# An antibody Fv against a zinc ribbon protein

The target is a zinc ribbon domain-containing protein from Chloroflexota.

Target sequence: MMHIRCQRCGWSFTLSQEAVAAALEEVEAQKARHYSLECPHCRKVIKVPVQELRRHRPLSPQPESPPETQDSQE

Starting Fv, numbered sequentially along each chain: VH: EVQLVESGGGLVQPGGSLRLSCAASGYTFTDYNINWVRQAPGKGLEWVGRIFPDDGETQYSGKFKGRFTISADTSKNTAYLQMNSLRAEDTAVYYCARMDFLFDYYSYVWGQGTLVTVSS VL: DIQMTQSPSSLSASVGDRVTITCRSSQSLLHYEDDNELEWYQQKPGKAPKLLIYKASNLESGVPSRFSGSGSGTDFTLTISSLQPEDFATYYCFQDLSLPYTFGQGTKVEIK

Structure prediction before any mutation:
């Protein structure tokens, strides 16, 4: 499951494991840096980085890697 | 290493103006919001506003109505806080920060702050 | 605006004590029955705030397990199960459900 909160209106929703897998397949086929989707509430385009989709890839045995990317500091 | 570094603080007279800078590095600048938070000496934290660098949209606490403007220059990976009509109560340390929940976890990076002193 | 009220405003405690800080919001912070949009920050003098807990109960990476968050809706609690010397600081709750985002007034934890 991947939780997303719209930056404009604060609406929260989740992508299922199946939706994450499909999105990742699409962006890799297009060689895109982001998967774009619309907020269900306010329709703002949300750009999900490919790295975040890979972190939530459904078939991975648990790598011992927390989400300590460039987003986490100190 | 992801870093935010504030600059531009200093001494300014009441009614004056000052522009603060928040230089970002170590990440894709347009992927994350930049928030401004201030703290008066000996007081608590106060959220000022934020910018979405990808489309330039801004949001503010109403307390600063029309006096403060947040902007960004994506070519310089820098966000700005323009402060006008400054008052003594605006004396504070000003922080820029990534402090939003994104993509299943909390995005968290704070600068070390820059001091603004509003005094005659 | 959502007002965030912390209790107590200050406290004195000894190393090893269990410390409880409360935060009450003027409106429910529960977002669509999933998550409470409430964070806890620690701040030491001269330093930027440090995130401890996000979404009321999730421990940030690298934060010691003696810190925990609980509560839902309007009433929230930060607990330090066994206070350590490095825990003497000021603690803030923060809501990011609704604009303008707001902090509690802070709770200063001092050495007894």
């Amino acid at each position: 499951m991947m939780h997303i909160r719209c930056q404009r209106c604060g609406w929260s929703f989740t992508l299922s494991q199946e939706a994450v897998a499909a999105a990742l397949e699409e962006v890799e086929a297009q060689k895109a840096r982001h998967y774009s989707l619309e907020c269900p509430h306010c329709r703002k385009v949300i750009k999900v980085p490919v790295q975040e989709l890979r972190r939530h890839r459904p078939l991975s045995p648990q790598p011992e890697s927390p989400p300590e990317t460039q987003d986490s500091q100190e | 290493e992801v870093q935010l570094v504030e600059s531009g603080g200093g001494l300014v007279q009441p009614g004056g103006s000052l522009r603060l800078s928040c230089a970002a590095s170590g990440y894709t600048f347009t992927d994350y919001n930049i928030n401004w938070v201030r703290q008066a000496p000996g007081k608590g934290l106060e959220w000022v506003g934020r910018i979405f660098p990808d489309d330039g949209e801004t949001q503010y606490s109403g307390k600063f109505k029309g006096r403060f403007t947040i902007s960004a220059d994506t070519s310089k990976n820098t966000a700005y806080l323009q402060m006008n009509s400054l008052r003594a109560e605006d004396t504070a340390v000003y922080y820029c920060a990534r402090m939003d929940f994104l993509f299943d976890y909390y995005s968290y990076v704070w600068g070390q702050g820059t001091l603004v002193t509003v005094s005659s | 605006d959502i007002q965030m009220t912390q209790s107590p405003s200050s406290l004195s405690a000894s190393v090893g004590d269990r410390v409880t800080i409360t935060c009450r919001s003027s409106q429910s912070l529960l977002h669509y029955e999933d998550d409470n949009e409430l964070e806890w920050y620690q701040q030491k003098p001269g330093k930027a705030p440090k995130l401890l807990i996000y979404k009321a109960s999730n421990l940030e990476s690298g934060v010691p397990s003696r810190f925990s968050g609980s509560g839902s809706g309007t009433d929230f609690t930060l607990t330090i199960s066994s206070l350590q010397p490095e825990d003497f600081a000021t603690y803030y709750c923060f809501q990011d459900l609704s604009l303008p985002y707001t902090f509690g007034q802070g709770t200063k934890v001092e050495i007894k």

Every structure and binding outcome here is a computed prediction, not a measurement.

## The heavy loops and their polar partners

Q: What does heavy D31T/D55L do to the interaction with the target?

A: It is predicted to loosen it. Heavy Asp31 hydrogen-bonds to target His34, and heavy Asp55 forms a salt bridge with target Lys44. The variant has no reliable pose, perhaps because it removes two acids facing a basic surface. The starting design remains the incumbent.

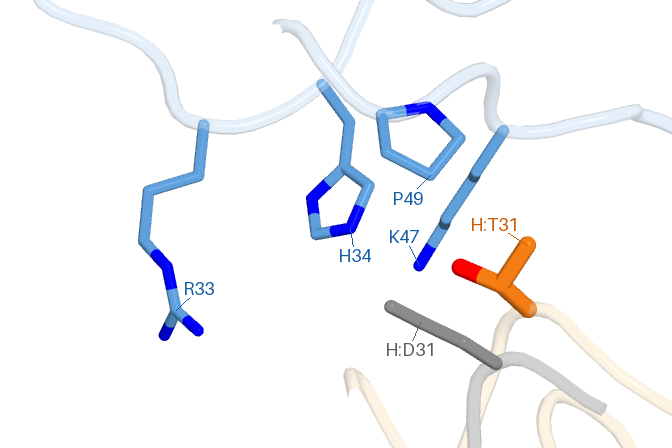
Heavy D31T near target His34 and Lys47, with the old side chain gray, the new one orange and target residues blue. These views use one predicted model apiece and draw its polar contacts as dashes; the discussion ignores those that don't recur across predictions.

Q: Is the heavy G26I/Y27T/F103L variant a stronger binder than the incumbent?

A: No, it is predicted to be about equivalent, so the incumbent stays. Heavy position 26 makes no steady contact either way, and heavy Thr27 only grazes target Arg33. In CDR-H3, Phe103 rests against target Met2, Ile4, Val48, Pro49 and Glu52, while leucine keeps only Glu52. The pose shifts, and new contacts, including a salt bridge from heavy Asp54 to target Lys44, may compensate.

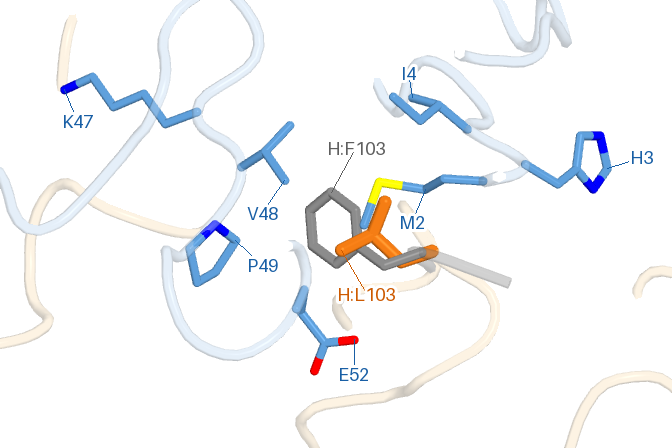
Heavy F103L among target Met2, Ile4, Pro49 and Glu52.

Q: Does heavy N33M/D104T with light H31N bind less or more avidly than the incumbent?

A: Less avidly, by prediction. Heavy Asn33 merely brushes target Gln7, but heavy Asp104 hydrogen-bonds to target His3 and His56, and light His31 to target Gly10 and Ser12. Disturbing both polar anchors could be costly, though with no dependable pose the blame cannot be divided.

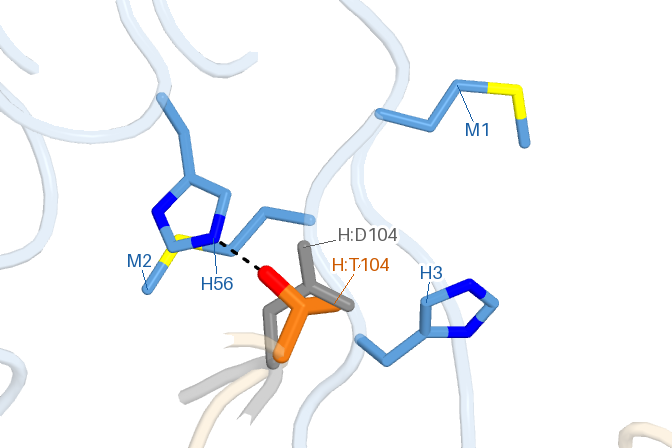
Heavy D104T beside target His3 and His56.

Q: Is this binder improved by heavy E57Y/F103L?

A: It appears not; predicted binding worsens, and the placement becomes uncertain. Tyrosine cannot reproduce the salt bridge from heavy Glu57 to target Arg8. Since F103L was tolerated in other company, that lost charge is the likelier cause.

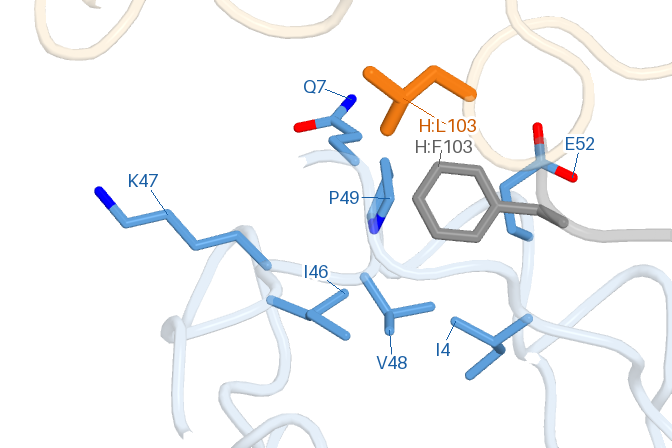
Heavy F103L near target Ile4, Pro49 and Glu52, with the variant laid onto the earlier pose.

Q: Does heavy D31L/F103L with light D96T improve binding?

A: Yes, in the prediction, and this becomes the incumbent. Heavy Leu31 trades a hydrogen bond to target His34 for packing against His34, Lys47 and Pro49, a patch whose rings and methylenes plausibly suit leucine. Light Thr96 keeps the backbone hydrogen bond to target Arg5 and adds another. Heavy Leu103 touches only target Met2 and Glu52, but the pose shifts and heavy Phe101 and Leu102 gain packing. No mutation can take sole credit.

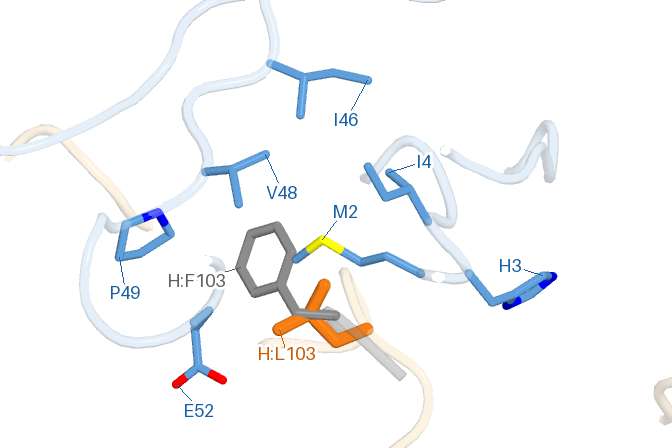
Heavy F103L near target Met2 and Glu52.

## Around target Arg5, Gln7 and Lys44

Q: What does heavy F52W/Y105W do to the interaction?

A: It loosens the modelled interaction. Heavy Phe52 lies against target Gln7, Arg8 and Lys44, and tryptophan loses Arg8. Heavy Trp105 packs against target Glu52 and Arg55 but lacks tyrosine's hydrogen bonds to them, suggesting that a hydroxyl matters more here than bulk.

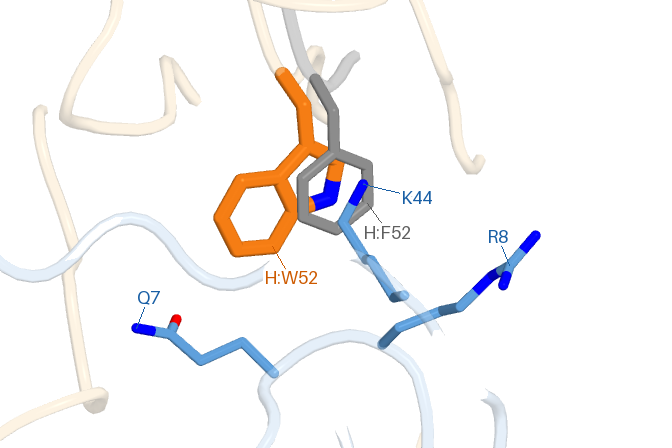
Heavy F52W beside target Gln7, Arg8 and Lys44.

Q: Is the heavy T28Y/F101D variant a stronger binder than the incumbent?

A: No, it is predicted to be far weaker, with no trustworthy pose. Heavy Thr28 hardly reaches target Arg33, whereas heavy Phe101 packs against target Arg5 and Gln7. Replacing that ring with a short, charged side chain is the more plausible harm.

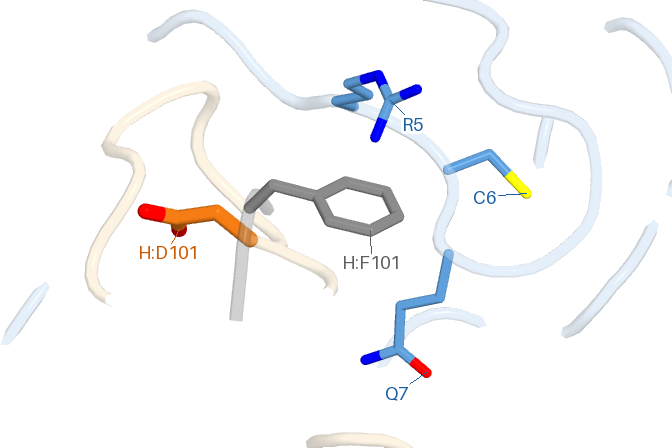
Heavy F101D near target Arg5 and Gln7.

Q: Does heavy F52P/L102H bind less or more avidly than the incumbent?

A: Far less avidly, as computed, and no clear pose emerges. Besides removing the heavy Phe52 ring, it alters heavy Leu102, which nestles against target Ile4, Gln7 and Ile46 and pairs backbones with Arg5. Polar histidine may suit that site poorly, and proline may distort CDR-H2.

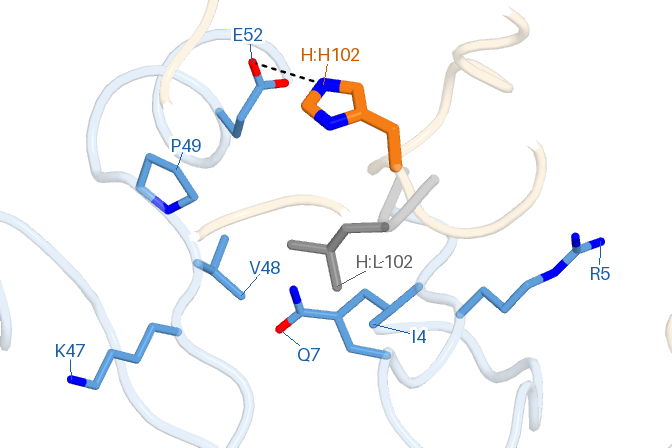
Heavy L102H near target Ile4, Arg5 and Gln7.

Q: Is this binder improved by heavy L31Y/D54T?

A: It appears not; predicted binding worsens sharply. Heavy Asp54 bridges to target Lys44 and Lys47, which neutral threonine cannot do, and tyrosine may crowd heavy Leu31's site at target His34 and Pro49. The pose is too uncertain to confirm either idea.

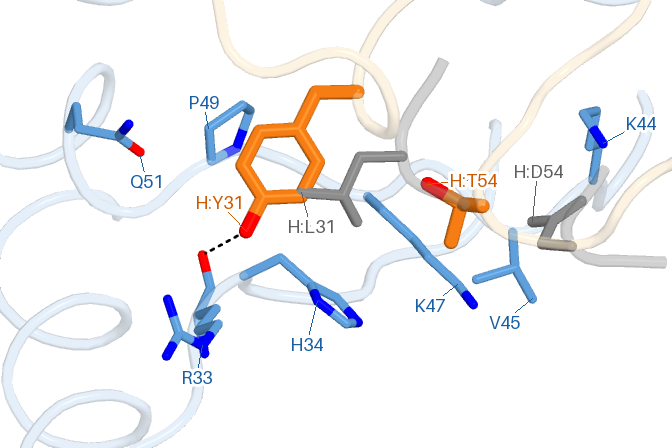
Heavy L31Y/D54T near target His34, Lys44, Lys47 and Pro49.

Q: Does heavy L102W/Y106E improve binding?

A: No, it makes predicted binding worse and leaves the pose unresolved. Tryptophan may be too large for heavy Leu102's place beside target Ile4 and Ile46. Heavy Tyr106, which hydrogen-bonds to target Arg5, is also replaced, so offering that arginine an acid is evidently not enough.

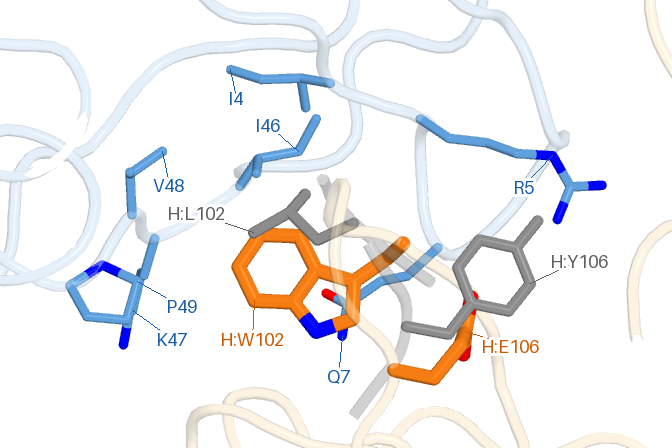
Heavy L102W/Y106E near target Ile4, Arg5 and Ile46.

## CDR-H2, CDR-L1 and the rim

Q: What does heavy F52E with light H31N/Y32N do to the interaction?

A: It is predicted to tighten it, giving a new incumbent. Where phenylalanine only packed, heavy Glu52 forms salt bridges with target Arg8 and Lys44, although heavy Glu57 loses its own to Arg8. Light Asn31 keeps the hydrogen bond to target Ser12 but releases Gly10. Light Asn32 retains tyrosine's contact with target Trp11 and adds a hydrogen bond to Ser12's backbone. Better polar matching on either chain could explain the gain.

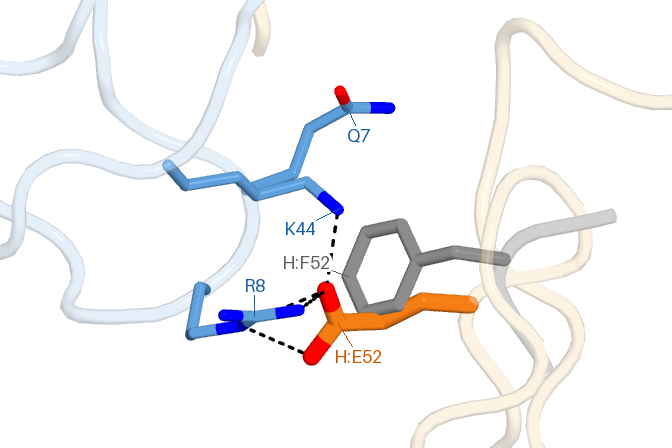
Heavy F52E beside target Gln7, Arg8 and Lys44.

Q: Is the heavy N33V/S107D variant a stronger binder than the incumbent?

A: Yes, it is predicted to be far stronger, and it takes over. Heavy position 33 loses its hydrogen bond to target Gln7's backbone, and neither new side chain holds a steady contact, so direct contacts do not explain the result. The effect may be indirect: heavy Tyr32 now packs against target Pro49 and hydrogen-bonds to target Glu52.

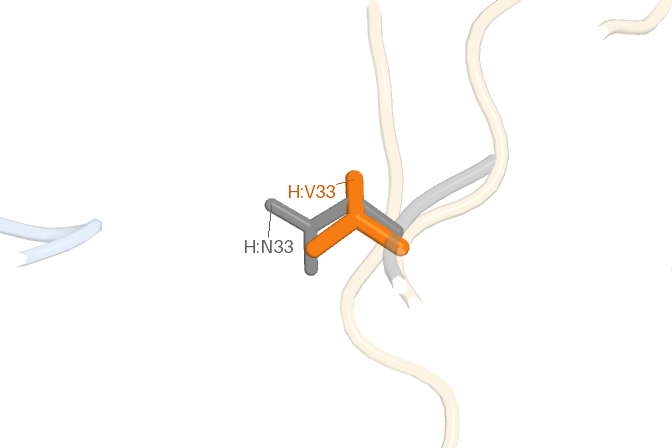
Heavy N33V, with the old binder laid onto the new pose and no target residue close enough to draw.

Q: Does heavy E52P/Y105R with light E33T bind less or more avidly than the incumbent?

A: Less avidly, in the model. Proline gives up heavy Glu52's hydrogen bond to target Gln7. Heavy Arg105, replacing a tyrosine hydrogen-bonded to target Arg55, pairs with target Glu52 but brings its positive charge near Arg55. Light Thr33 loses glutamate's hydrogen bonds to target His3, Ser12 and Thr14. Any of these could contribute.

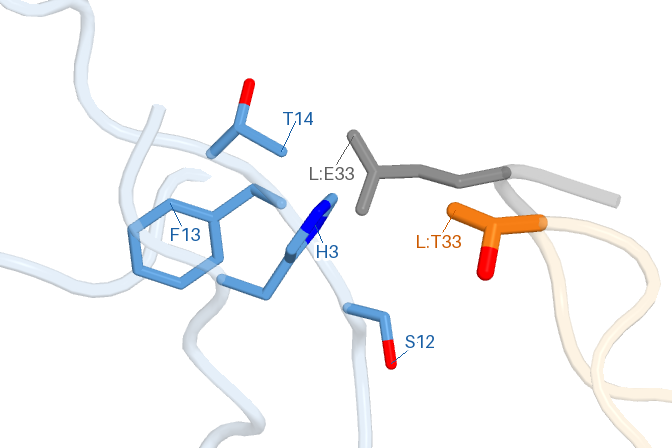
Light E33T near target His3, Ser12 and Thr14.

Q: Is this binder improved by heavy T28I/Y105S?

A: It appears so; predicted binding improves, and both mutations join the incumbent. Heavy Ile28 packs against target Arg33, which threonine scarcely reached. Heavy Ser105 gives up tyrosine's packing but hydrogen-bonds to both target Glu52 and Arg55. A hydroxyl can donate and accept, which may suit these opposite charges.

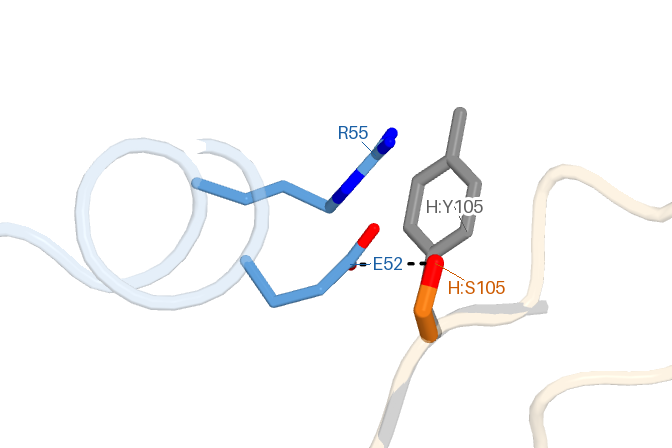
Heavy Y105S beside target Glu52 and Arg55.

## The target's first strands and the His34 patch

Q: Does heavy D107S with light T96E improve binding?

A: No, it makes predicted binding far worse. Light Glu96 keeps only the backbone hydrogen bond to target Arg5, losing threonine's extra one. Heavy Asp107 only skims target Arg55, yet with serine restored the pose shifts and heavy Tyr32 leaves target Glu52. That contact arrived alongside Asp107, hinting that the aspartate supports the pose.

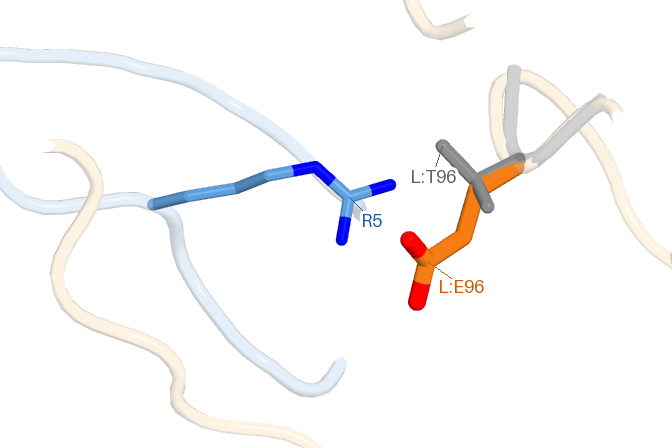
Light T96E beside target Arg5, with the old binder laid onto the new pose.

Q: What does heavy L31V/D104N do to the interaction?

A: It greatly loosens the predicted interaction. The shorter heavy Val31 still touches target His34 and Pro49 but misses Lys47. Heavy Asn104 packs against target His3 but loses aspartate's hydrogen bonds to His3 and His56. The two side chains are nearly the same shape, so the carboxylate probably matters.

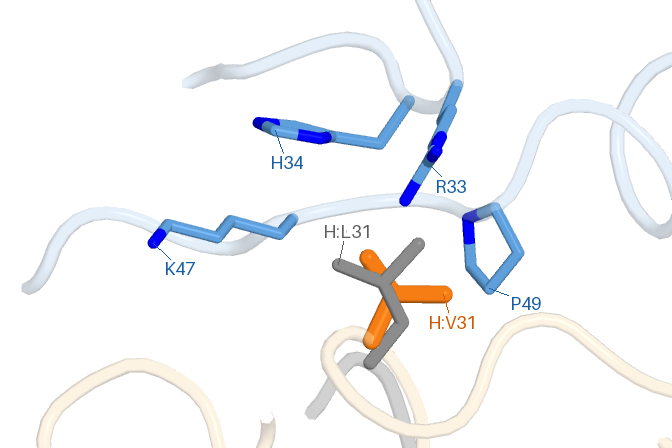
Heavy L31V near target His34, Lys47 and Pro49.

Q: Is the heavy L31D/L102Q variant a stronger binder than the incumbent?

A: No, it is computed to be far weaker. Heavy Asp31 gains a salt bridge to target Arg33 and hydrogen bonds to His34 and Gln51, but no longer packs against His34 or Lys47. Heavy Gln102 keeps the backbone pairing with target Arg5 while its packing moves from Arg5 to Ile46. The new bonds may not repay the cost of stripping water from polar groups.

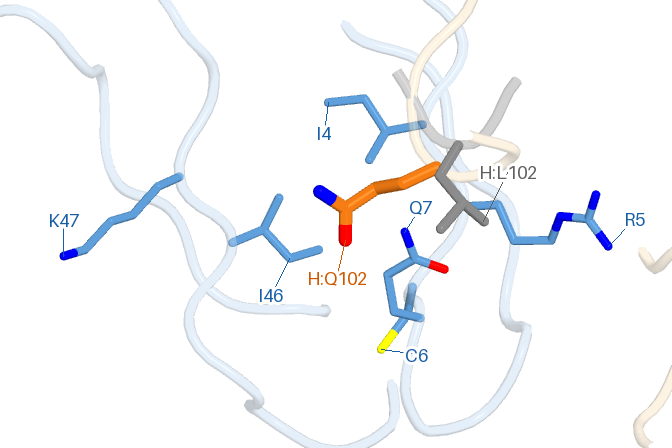
Heavy L102Q near target Arg5, Gln7 and Ile46.

Q: Does heavy I28Y/E52F with light E33W bind less or more avidly than the incumbent?

A: Less avidly, by prediction. Heavy Tyr28 packs against target Arg33, as isoleucine does. Heavy Phe52 packs more widely but forfeits the hydrogen bond to target Gln7 and the salt bridge to Lys44. Light Trp33 covers target His3, Ser12, Phe13 and Thr14, trading glutamate's hydrogen bonds to Ser12 and Thr14 for one to Ser12's backbone. Extra aromatic surface seems a poor substitute for these acids.

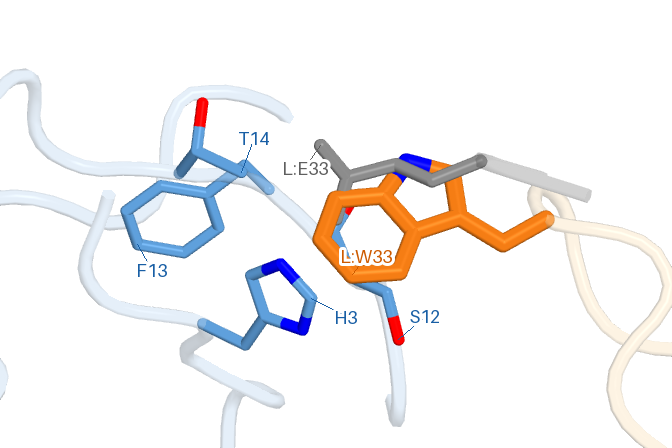
Light E33W against target His3, Ser12, Phe13 and Thr14.

## The whole interface

The best design carries heavy T28I/D31L/N33V/F52E/F103L/Y105S/S107D and light H31N/Y32N/D96T. It has a confident modelled interface and is predicted to bind far better than the start.

Final sequence: VH: EVQLVESGGGLVQPGGSLRLSCAASGYIFTLYVINWVRQAPGKGLEWVGRIEPDDGETQYSGKFKGRFTISADTSKNTAYLQMNSLRAEDTAVYYCARMDFLLDSYDYVWGQGTLVTVSS VL: DIQMTQSPSSLSASVGDRVTITCRSSQSLLNNEDDNELEWYQQKPGKAPKLLIYKASNLESGVPSRFSGSGSGTDFTLTISSLQPEDFATYYCFQTLSLPYTFGQGTKVEIK

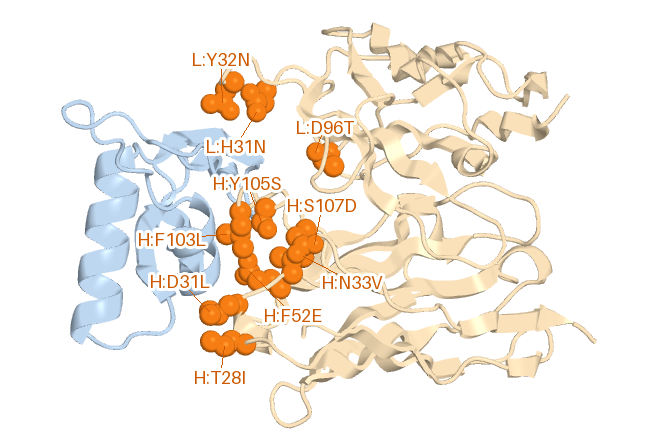
The final complex, with the target pale blue, the binder pale orange and side chains that differ from the start as orange spheres.

Because mutations always came in groups, each preference is an inference. The predictions favor acids at heavy 52, 54, 55 and 57, facing target Arg8, Lys44 and Lys47, and aspartate at heavy 104 for target His3 and His56. They favor leucine at heavy 31, against target His34, Lys47 and Pro49, and at heavy 102, along target Arg5 and Gln7. Heavy Ile28 suits target Arg33, while hydroxyls at heavy 32 and 105 suit target Glu52. Heavy Val33 and Asp107 are worth keeping together despite making little contact.

On the light chain, the predictions favor polar Asn32 and Glu33 along target Trp11 to Thr14, with Glu37 and Thr96 holding target Arg5.

They argue against neutralizing the interface acids, swapping the leucines at heavy 31 and 102 for polar or bulky residues, placing a positive charge beside target Arg55, and trading hydrogen bonds for larger rings.